Scientist: The target is GrlR, a negative regulator of type III secretion in Enterobacterales: MKNGLYAVNFRSNNQDYGSGIVSVNNDAVNGGDFGFYYQGKFSGNQIKLSVRQFNSNAQSVFGPLNNFHLILSISDEGNNGYLLEGHVAENASFRLQVTAKKVADLTC

The starting antibody Fv, with heavy and light chains each numbered sequentially, is: VH: EVQLVQSGAEVKKPGSSVKVSCKASGGTFSDSKISWVRQAPGQGLEWMGAIKVMYGTTNYAQKFQGRVTITADESTSTAYMELSSLRSEDTAVYYCARRDPYIPDAYYWGQGTLVTVSS VL: NFMLTQPHSVSESPGKTVTISCTRSSGRIKFHNVQWYQQRPGSAPTTVIYENNKRPSGVPDRFSGSIDSSSNSASLTISGLKTEDEADYYCQSVSVYKPGKIFGGGTKLTVL

This is the structural model for those sequences.
Amino acid sequence: MKNGLYAVNFRSNNQDYGSGIVSVNNDAVNGGDFGFYYQGKFSGNQIKLSVRQFNSNAQSVFGPLNNFHLILSISDEGNNGYLLEGHVAENASFRLQVTAKKVADLTC
Amino acid sequence: EVQLVQSGAEVKKPGSSVKVSCKASGGTFSDSKISWVRQAPGQGLEWMGAIKVMYGTTNYAQKFQGRVTITADESTSTAYMELSSLRSEDTAVYYCARRDPYIPDAYYWGQGTLVTVSS
Amino acid sequence: NFMLTQPHSVSESPGKTVTISCTRSSGRIKFHNVQWYQQRPGSAPTTVIYENNKRPSGVPDRFSGSIDSSSNSASLTISGLKTEDEADYYCQSVSVYKPGKIFGGGTKLTVL
Repeated sequence: MKNGLYAVNFRSNNQDYGSGIVSVNNDAVNGGDFGFYYQGKFSGNQIKLSVRQFNSNAQSVFGPLNNFHLILSISDEGNNGYLLEGHVAENASFRLQVTAKKVADLTC
Repeated sequence: EVQLVQSGAEVKKPGSSVKVSCKASGGTFSDSKISWVRQAPGQGLEWMGAIKVMYGTTNYAQKFQGRVTITADESTSTAYMELSSLRSEDTAVYYCARRDPYIPDAYYWGQGTLVTVSS
Repeated sequence: NFMLTQPHSVSESPGKTVTISCTRSSGRIKFHNVQWYQQRPGSAPTTVIYENNKRPSGVPDRFSGSIDSSSNSASLTISGLKTEDEADYYCQSVSVYKPGKIFGGGTKLTVL
């Protein structure tokens, strides 16, 4: 995944929808949304992304899950866009698609 | 028991606005995602938009962007959908639907509100 | 954008089995759960299948749902067909590229 600041949209298999922003710098991914922050590092085309609640009133796109890991595989969609697909590491019945579109270069 | 009760039928002139209410009972309203779906006579179901009540965040179908406003009032457990610049093709039954907080894909539907737009 | 394509109508005799298809035009059908709604004339929709193949409380077990990845489709199957099953049926899914719910065009089931 190229370095940059990305707008992300995500949809669970239970059809819940969310959006957030992430930075990507040398395979390191850091970001968040209204209620959760995410951190991880790519290894090849796969990332294990830690997802942690910081707003106790927020629900994830998986409902009551508030502290989990995502295993996601990335594919290039062109035009600085990527699709990520995968599941919750702790329970593979929870699946997720993520789109990422580059919106800016990093300032550093 | 989860219930959704909508406001009554309305007759409107072209160019005016309509605001339909959807009062929820049962469960915790602040955890709700309230969707609005309409159905023109003899036609299928069309998603218009939704609100996540806790944060007041809304998403609208692109077709309705700029004409639809969805709001929620937690003190009365009521969601609202306002559609402006009405046209005859906006004649439809308007449904609110509430997602079950524990079965995210299961919906409870209001009884529907007929909005008739005629000159 | 994607579409969910359903047959416009199906018919079958009481006691028989009918299957209503729902084909997704792009993206994988199995990645997001599919719901099925029943709508009798003059009534609000009600959920008959959620999460591809699960029934809400009060829905008879003669209603079943399935996913076929090879045809990229979902199916609603109604066995032991009754005259009260005569209704419109809608499948529903979503896309990661847009917020909101996408409904199939609907299928009118006639019980002869």

Colleague: Every structure and outcome here comes from comparing computed models of the complex, not from measurement.

Scientist: What does heavy M54F, in CDR-H2, do to affinity?

Colleague: It raises predicted affinity, and this variant becomes the template, the best design so far. Methionine rests against target Asn57, while phenylalanine also reaches Ala58, so the broader ring probably covers that loop better. Elsewhere, light Gln35 loses its hydrogen bond to target Gln15.

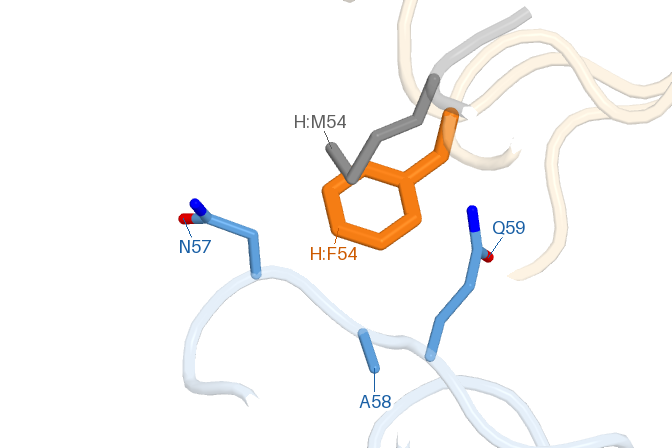
Heavy M54F, with the old side chain gray, the new one orange, and target Asn57, Ala58 and Gln59 blue. Here and below, any dashes link polar atoms that lie close in one sampled model; the text goes by what most predictions agree on, which may be fewer bonds.

Scientist: I'm deciding whether to order light H32F, in CDR-L1. Does it bind better or worse than the template?

Colleague: Better, by prediction, so it is carried forward. Histidine lies against target Arg11 and Gln97, and phenylalanine adds Ser12. A nonpolar ring may suit the carbon stretches of those long side chains. Light Gln35 regains its bond, while heavy Phe54 loses target Ala58.

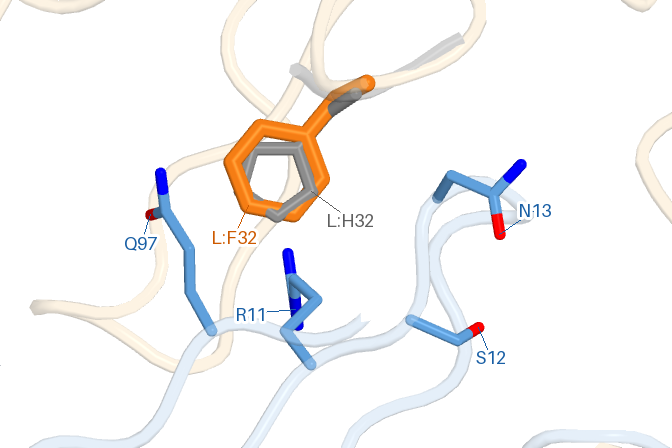
Light H32F beside target Arg11, Ser12, Asn13 and Gln97.

Scientist: Is it a worse binder after light F31L+N33Q, in the same loop?

Colleague: Yes, predicted binding is far worse. Light Phe31 covers target Glu85, Arg95, Leu96 and Gln97, and light Asn33 hydrogen-bonds with target Asn13, Asn14 and Gln15. The variant cannot be placed reliably, and this pair alone cannot tell us which replacement matters.

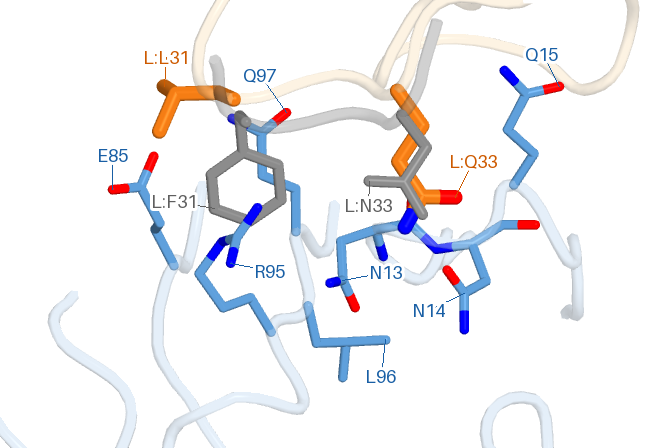
Light F31L+N33Q laid onto the template's pose, near target Asn13, Asn14, Glu85 and Gln97.

Scientist: Would it bind better or worse after light F31L alone?

Colleague: Much worse in the model, so this replacement suffices to do harm. Leucine only grazes target Glu85 and Gln97, apparently unable to cover the strands as the flat ring does. Hydrogen bonds also disappear from light Lys30 to target Arg95 and from light Asn33 to target Asn14.

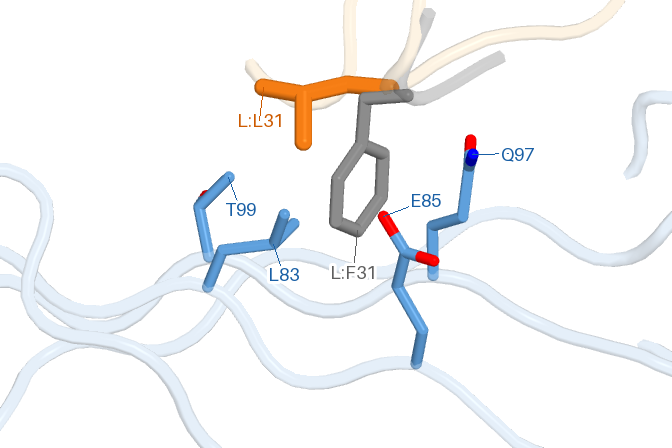
Light F31L with the template laid onto the new pose, near target Leu83, Glu85, Gln97 and Thr99.

Scientist: What does heavy T57V, in CDR-H2, do to affinity?

Colleague: Nothing meaningful; predicted affinity holds steady and the template stays. Neither residue keeps a consistent target contact here, which may be why trading a hydroxyl for a methyl matters little.

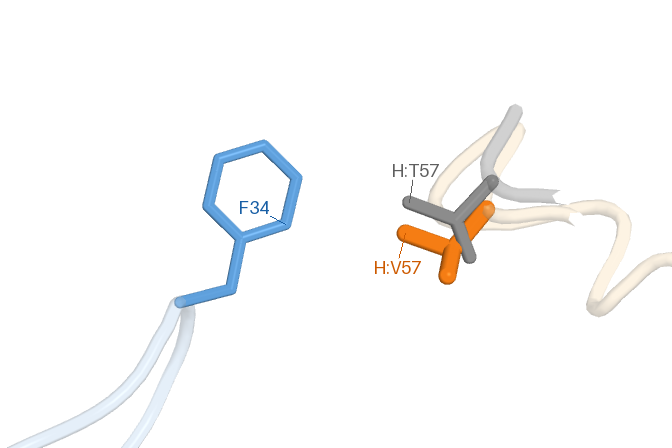
Heavy T57V near target Phe34.

Scientist: Suppose I order light N33D+V96A. Is it better or worse than the template?

Colleague: Worse; predicted binding drops sharply, leaving no trustworthy pose. Aspartate removes light Asn33's side-chain hydrogen-bond donor and adds a charge. Alanine shortens light Val96 in CDR-L3, which nestles against target Phe10, Arg11, Gln97, Val98 and Thr99. Either change could be responsible.

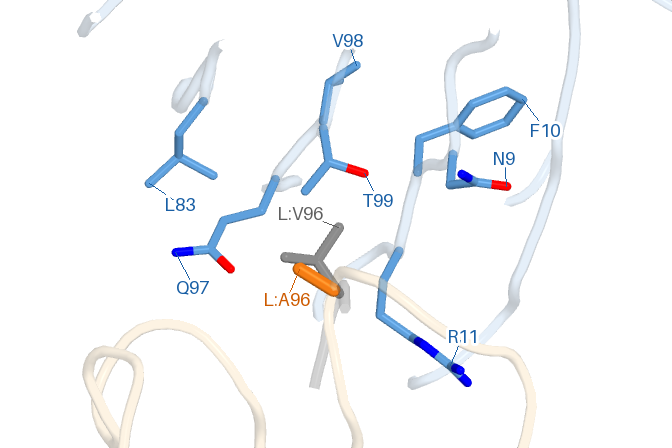
Light V96A with target Phe10, Arg11, Gln97, Val98 and Thr99.

Scientist: Does light N33Q+Y97N make it a worse binder?

Colleague: Yes, it is expected to bind far worse. Glutamine's extra carbon may misalign the amide at the target's Asn13 loop. Light Tyr97 hydrogen-bonds to target Glu77 and lies against it and Thr99, a reach asparagine probably lacks. The new contacts are uncertain, and neither replacement is isolated.

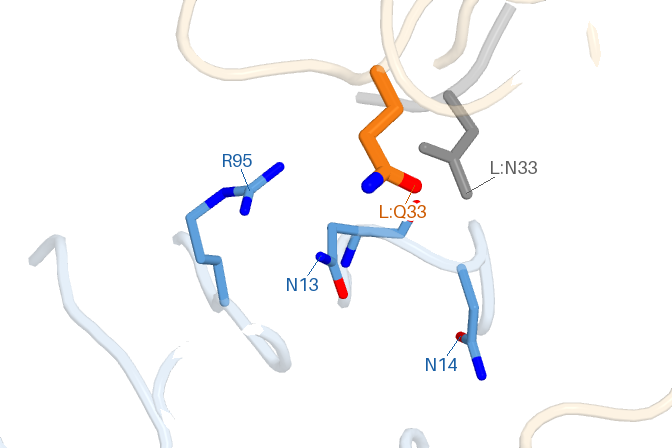
Light N33Q beside target Asn13, Asn14 and Arg95.

Scientist: Would binding be better or worse after light G100R, in CDR-L3?

Colleague: Far worse, as modelled. The glycine's backbone hydrogen-bonds to target Arg11. Putting another positive charge nearby may cause repulsion, though there is no dependable pose to confirm that.

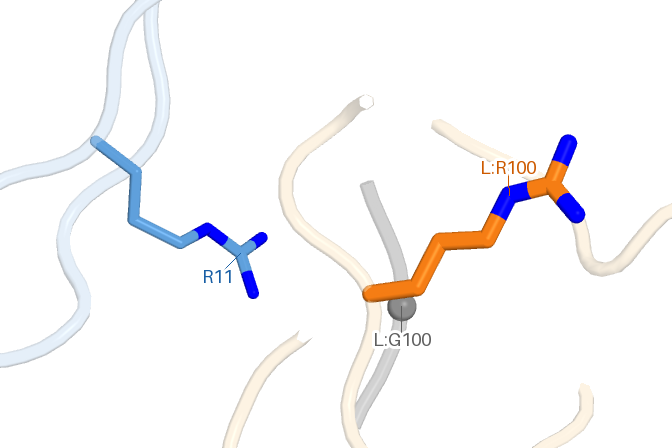
Light G100R laid onto the template's pose, beside target Arg11.

Scientist: How does heavy K52V + light P99Y affect affinity?

Colleague: It greatly lowers predicted affinity. Heavy Lys52 in CDR-H2 hydrogen-bonds to target Tyr17's backbone, while light Pro99 rests on that tyrosine and makes a backbone bond to target Arg11. Valine's side chain cannot hydrogen-bond, and losing proline may reshape CDR-L3. The arrangement is unresolved, as is each replacement's share.

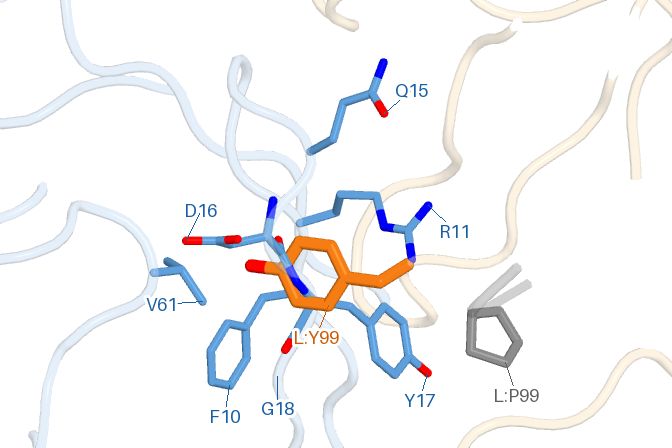
Light P99Y laid onto the template's pose, near target Arg11, Gln15, Asp16 and Tyr17.

Scientist: I'm considering light F32R. Better or worse than the template?

Colleague: Worse; computed binding falls steeply, with no settled pose. Phenylalanine sits against target Arg11, Ser12 and Gln97. Arginine removes the ring and would bring a positive charge beside Arg11, both plausible costs.

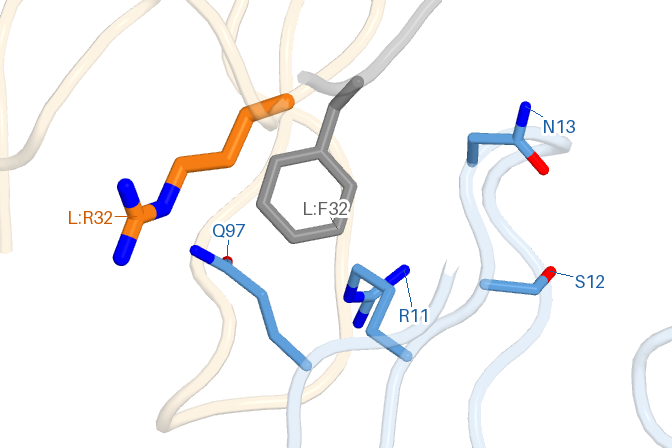
Light F32R with target Arg11, Ser12, Asn13 and Gln97.

Scientist: Is the binder worse after heavy D105Y, in CDR-H3?

Colleague: Yes, far worse by prediction. The aspartate contacts target Asn14 and Gln15, close to the similarly charged Asp16. Removing that repulsion might seem helpful, but tyrosine may be too bulky. Without a reliable pose, the contacts don't settle it.

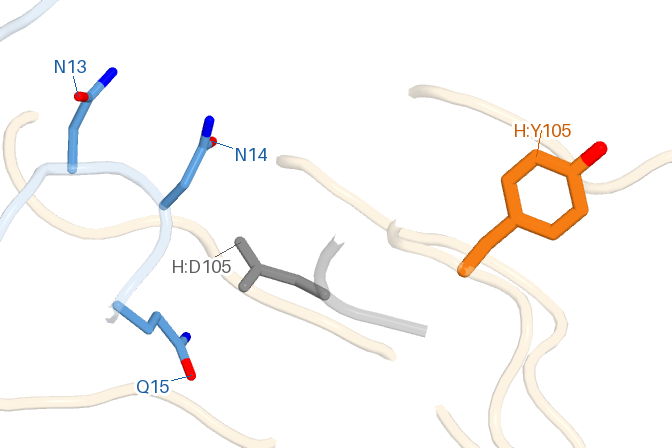
Heavy D105Y laid onto the template's pose, near target Asn13, Asn14 and Gln15.

Scientist: Would heavy Y55L, in CDR-H2, bind better or worse?

Colleague: Much worse, the model suggests. Tyrosine lies against target Phe34 and Ala58. The shorter, nonaromatic leucine may fail to span them, although its placement is uncertain.

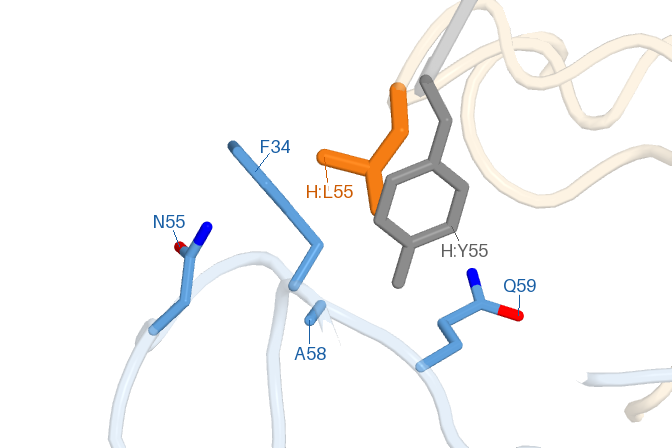
Heavy Y55L with target Phe34, Asn55, Ala58 and Gln59.

Scientist: What does light F32N do to affinity?

Colleague: It lowers predicted affinity sharply. Asparagine hydrogen-bonds to target Gln97 but gives up the ring's packing against Arg11, Ser12 and Gln97. Neighbouring light Phe31 also loses hold of target Arg95 and Leu96, suggesting that the ring helps seat the loop.

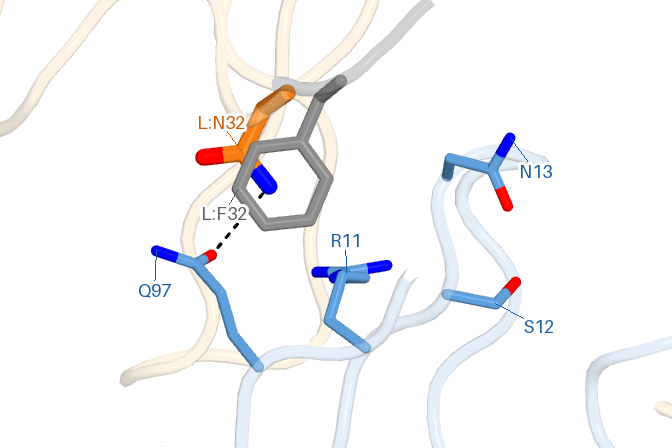
Light F32N beside target Arg11, Ser12, Asn13 and Gln97.

Scientist: And if I order light F32S, is that better or worse than the template?

Colleague: Worse; expected binding drops a long way, and no clear pose emerges. Serine is probably too small and polar to replace the ring over target Arg11, Ser12 and Gln97.

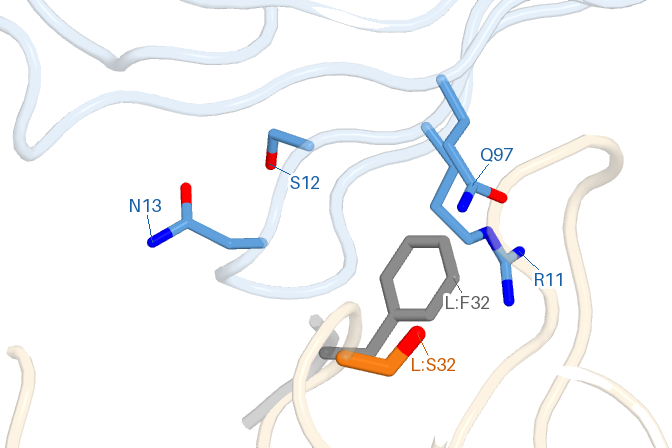
Light F32S laid onto the template's pose, near target Arg11, Ser12, Asn13 and Gln97.

Scientist: Is it a worse binder after light K98G+G100E, in CDR-L3?

Colleague: No, it is predicted to bind better and becomes the template. Light Lys98 only brushes target Arg11 and Tyr17, whereas glycine makes a backbone hydrogen bond to Arg11. Light Glu100 keeps its position's backbone bond to that arginine, though heavy Arg99 loses its salt bridge to target Asp16. A more negative loop may suit target Arg11, but neither replacement can be credited alone.

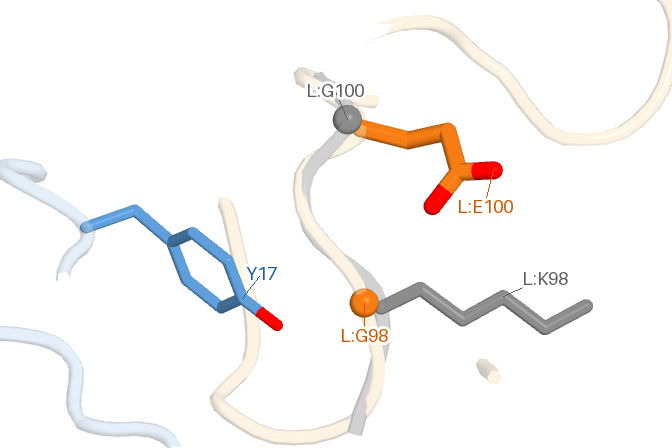
Light K98G+G100E near target Tyr17.

Scientist: Would it bind better or worse after light F31Q?

Colleague: Far worse in the prediction, with no convincing pose. Phenylalanine covers target Glu85 and Arg95 through Gln97, and its backbone bonds to Arg95. Since polar glutamine and nonpolar leucine both fare badly, the ring's shape seems to matter.

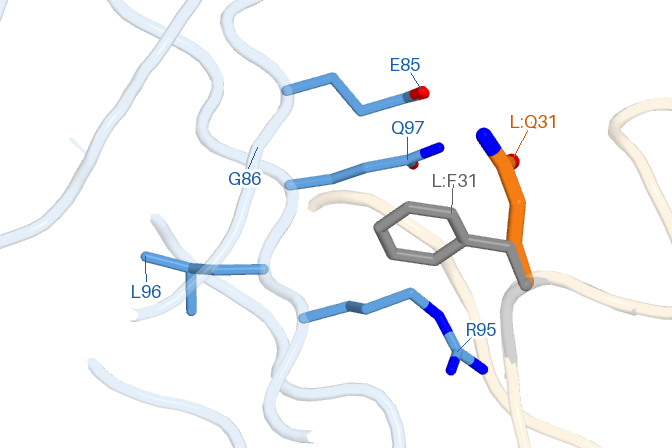
Light F31Q laid onto the template's pose, near target Glu85, Arg95, Leu96 and Gln97.

Scientist: What does heavy N59Q, in CDR-H2, do to affinity?

Colleague: Predicted affinity stays about the same, so the template is unchanged. Both residues lean on target Tyr17, and glutamine adds a hydrogen bond to its backbone. That bond may merely repay the cost of shedding water and ordering a longer side chain.

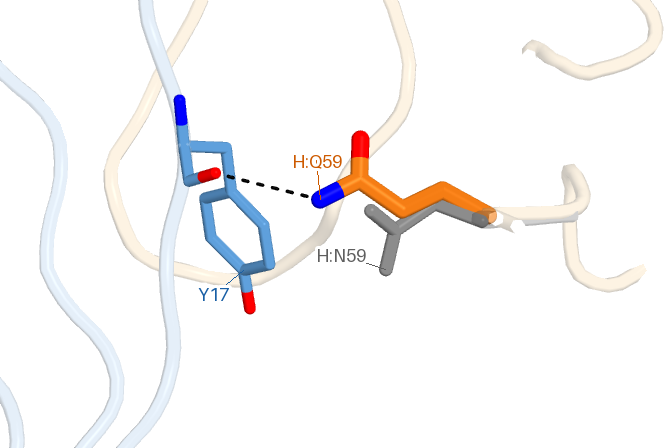
Heavy N59Q beside target Tyr17.

Scientist: I'm weighing heavy T57Y+Y102F. Does it bind better or worse than the template?

Colleague: Worse; modelled binding drops heavily. In this template heavy Thr57 touches target Phe34, where tyrosine might crowd. Heavy Tyr102 in CDR-H3 lies against target Gln59 and Pro64 and hydrogen-bonds to Gln59, a bond that may need its hydroxyl. The pose is uncertain, and the two effects cannot be separated.

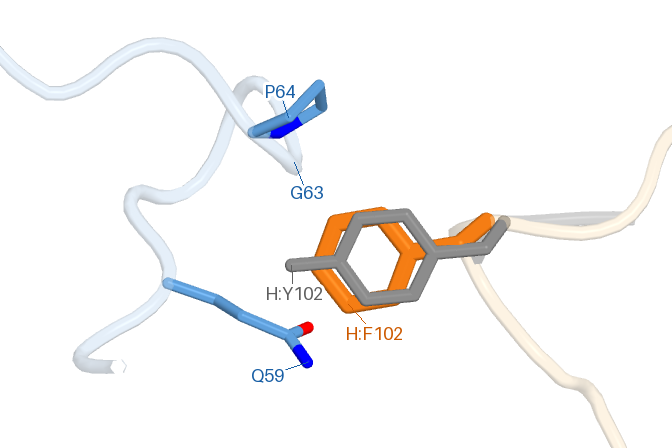
Heavy Y102F laid onto the template's pose, near target Gln59, Gly63 and Pro64.

Scientist: Which design ranks best overall?

Colleague: The one carrying heavy M54F and light H32F+K98G+G100E. It has a confidently modelled interface and is predicted to bind far better than the start: VH: EVQLVQSGAEVKKPGSSVKVSCKASGGTFSDSKISWVRQAPGQGLEWMGAIKVFYGTTNYAQKFQGRVTITADESTSTAYMELSSLRSEDTAVYYCARRDPYIPDAYYWGQGTLVTVSS VL: NFMLTQPHSVSESPGKTVTISCTRSSGRIKFFNVQWYQQRPGSAPTTVIYENNKRPSGVPDRFSGSIDSSSNSASLTISGLKTEDEADYYCQSVSVYGPEKIFGGGTKLTVL

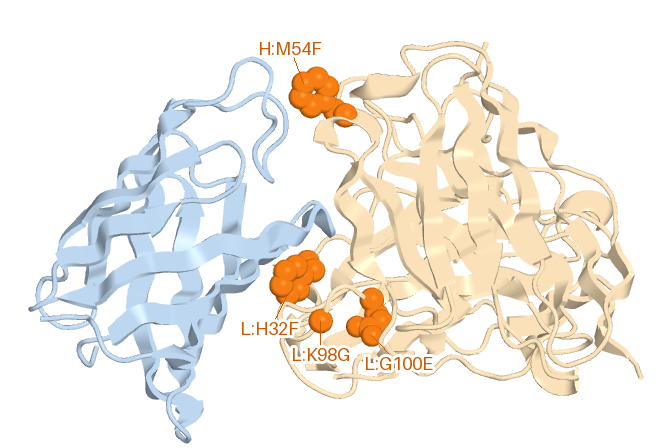
The final complex, with the target pale blue, the binder pale orange, and side chains that differ from the start as orange spheres.

Scientist: What does this target want from a binder?

Colleague: The predictions favor aromatic rings at light Phe31 and Phe32, over the target strands around Arg11 and Gln97, and at heavy Phe54 and Tyr55, against the target's Asn57 and Ala58 loop. They also favor a CDR-L3 whose backbone hydrogen-bonds to target Arg11, with light Gly98 and Glu100 together.

Less certainly, because they change only in pairs, the predictions support keeping the hydrogen-bonding side chains of light Asn33 and Tyr97 and heavy Lys52 and Tyr102, along with the compact packing of light Val96 and Pro99. Conservative replacements at heavy 57 and 59 make little difference. They argue against losing the rings at light 31, light 32 or heavy 55, placing arginine near target Arg11 at light 32 or 100, and putting a bulky tyrosine at heavy 105.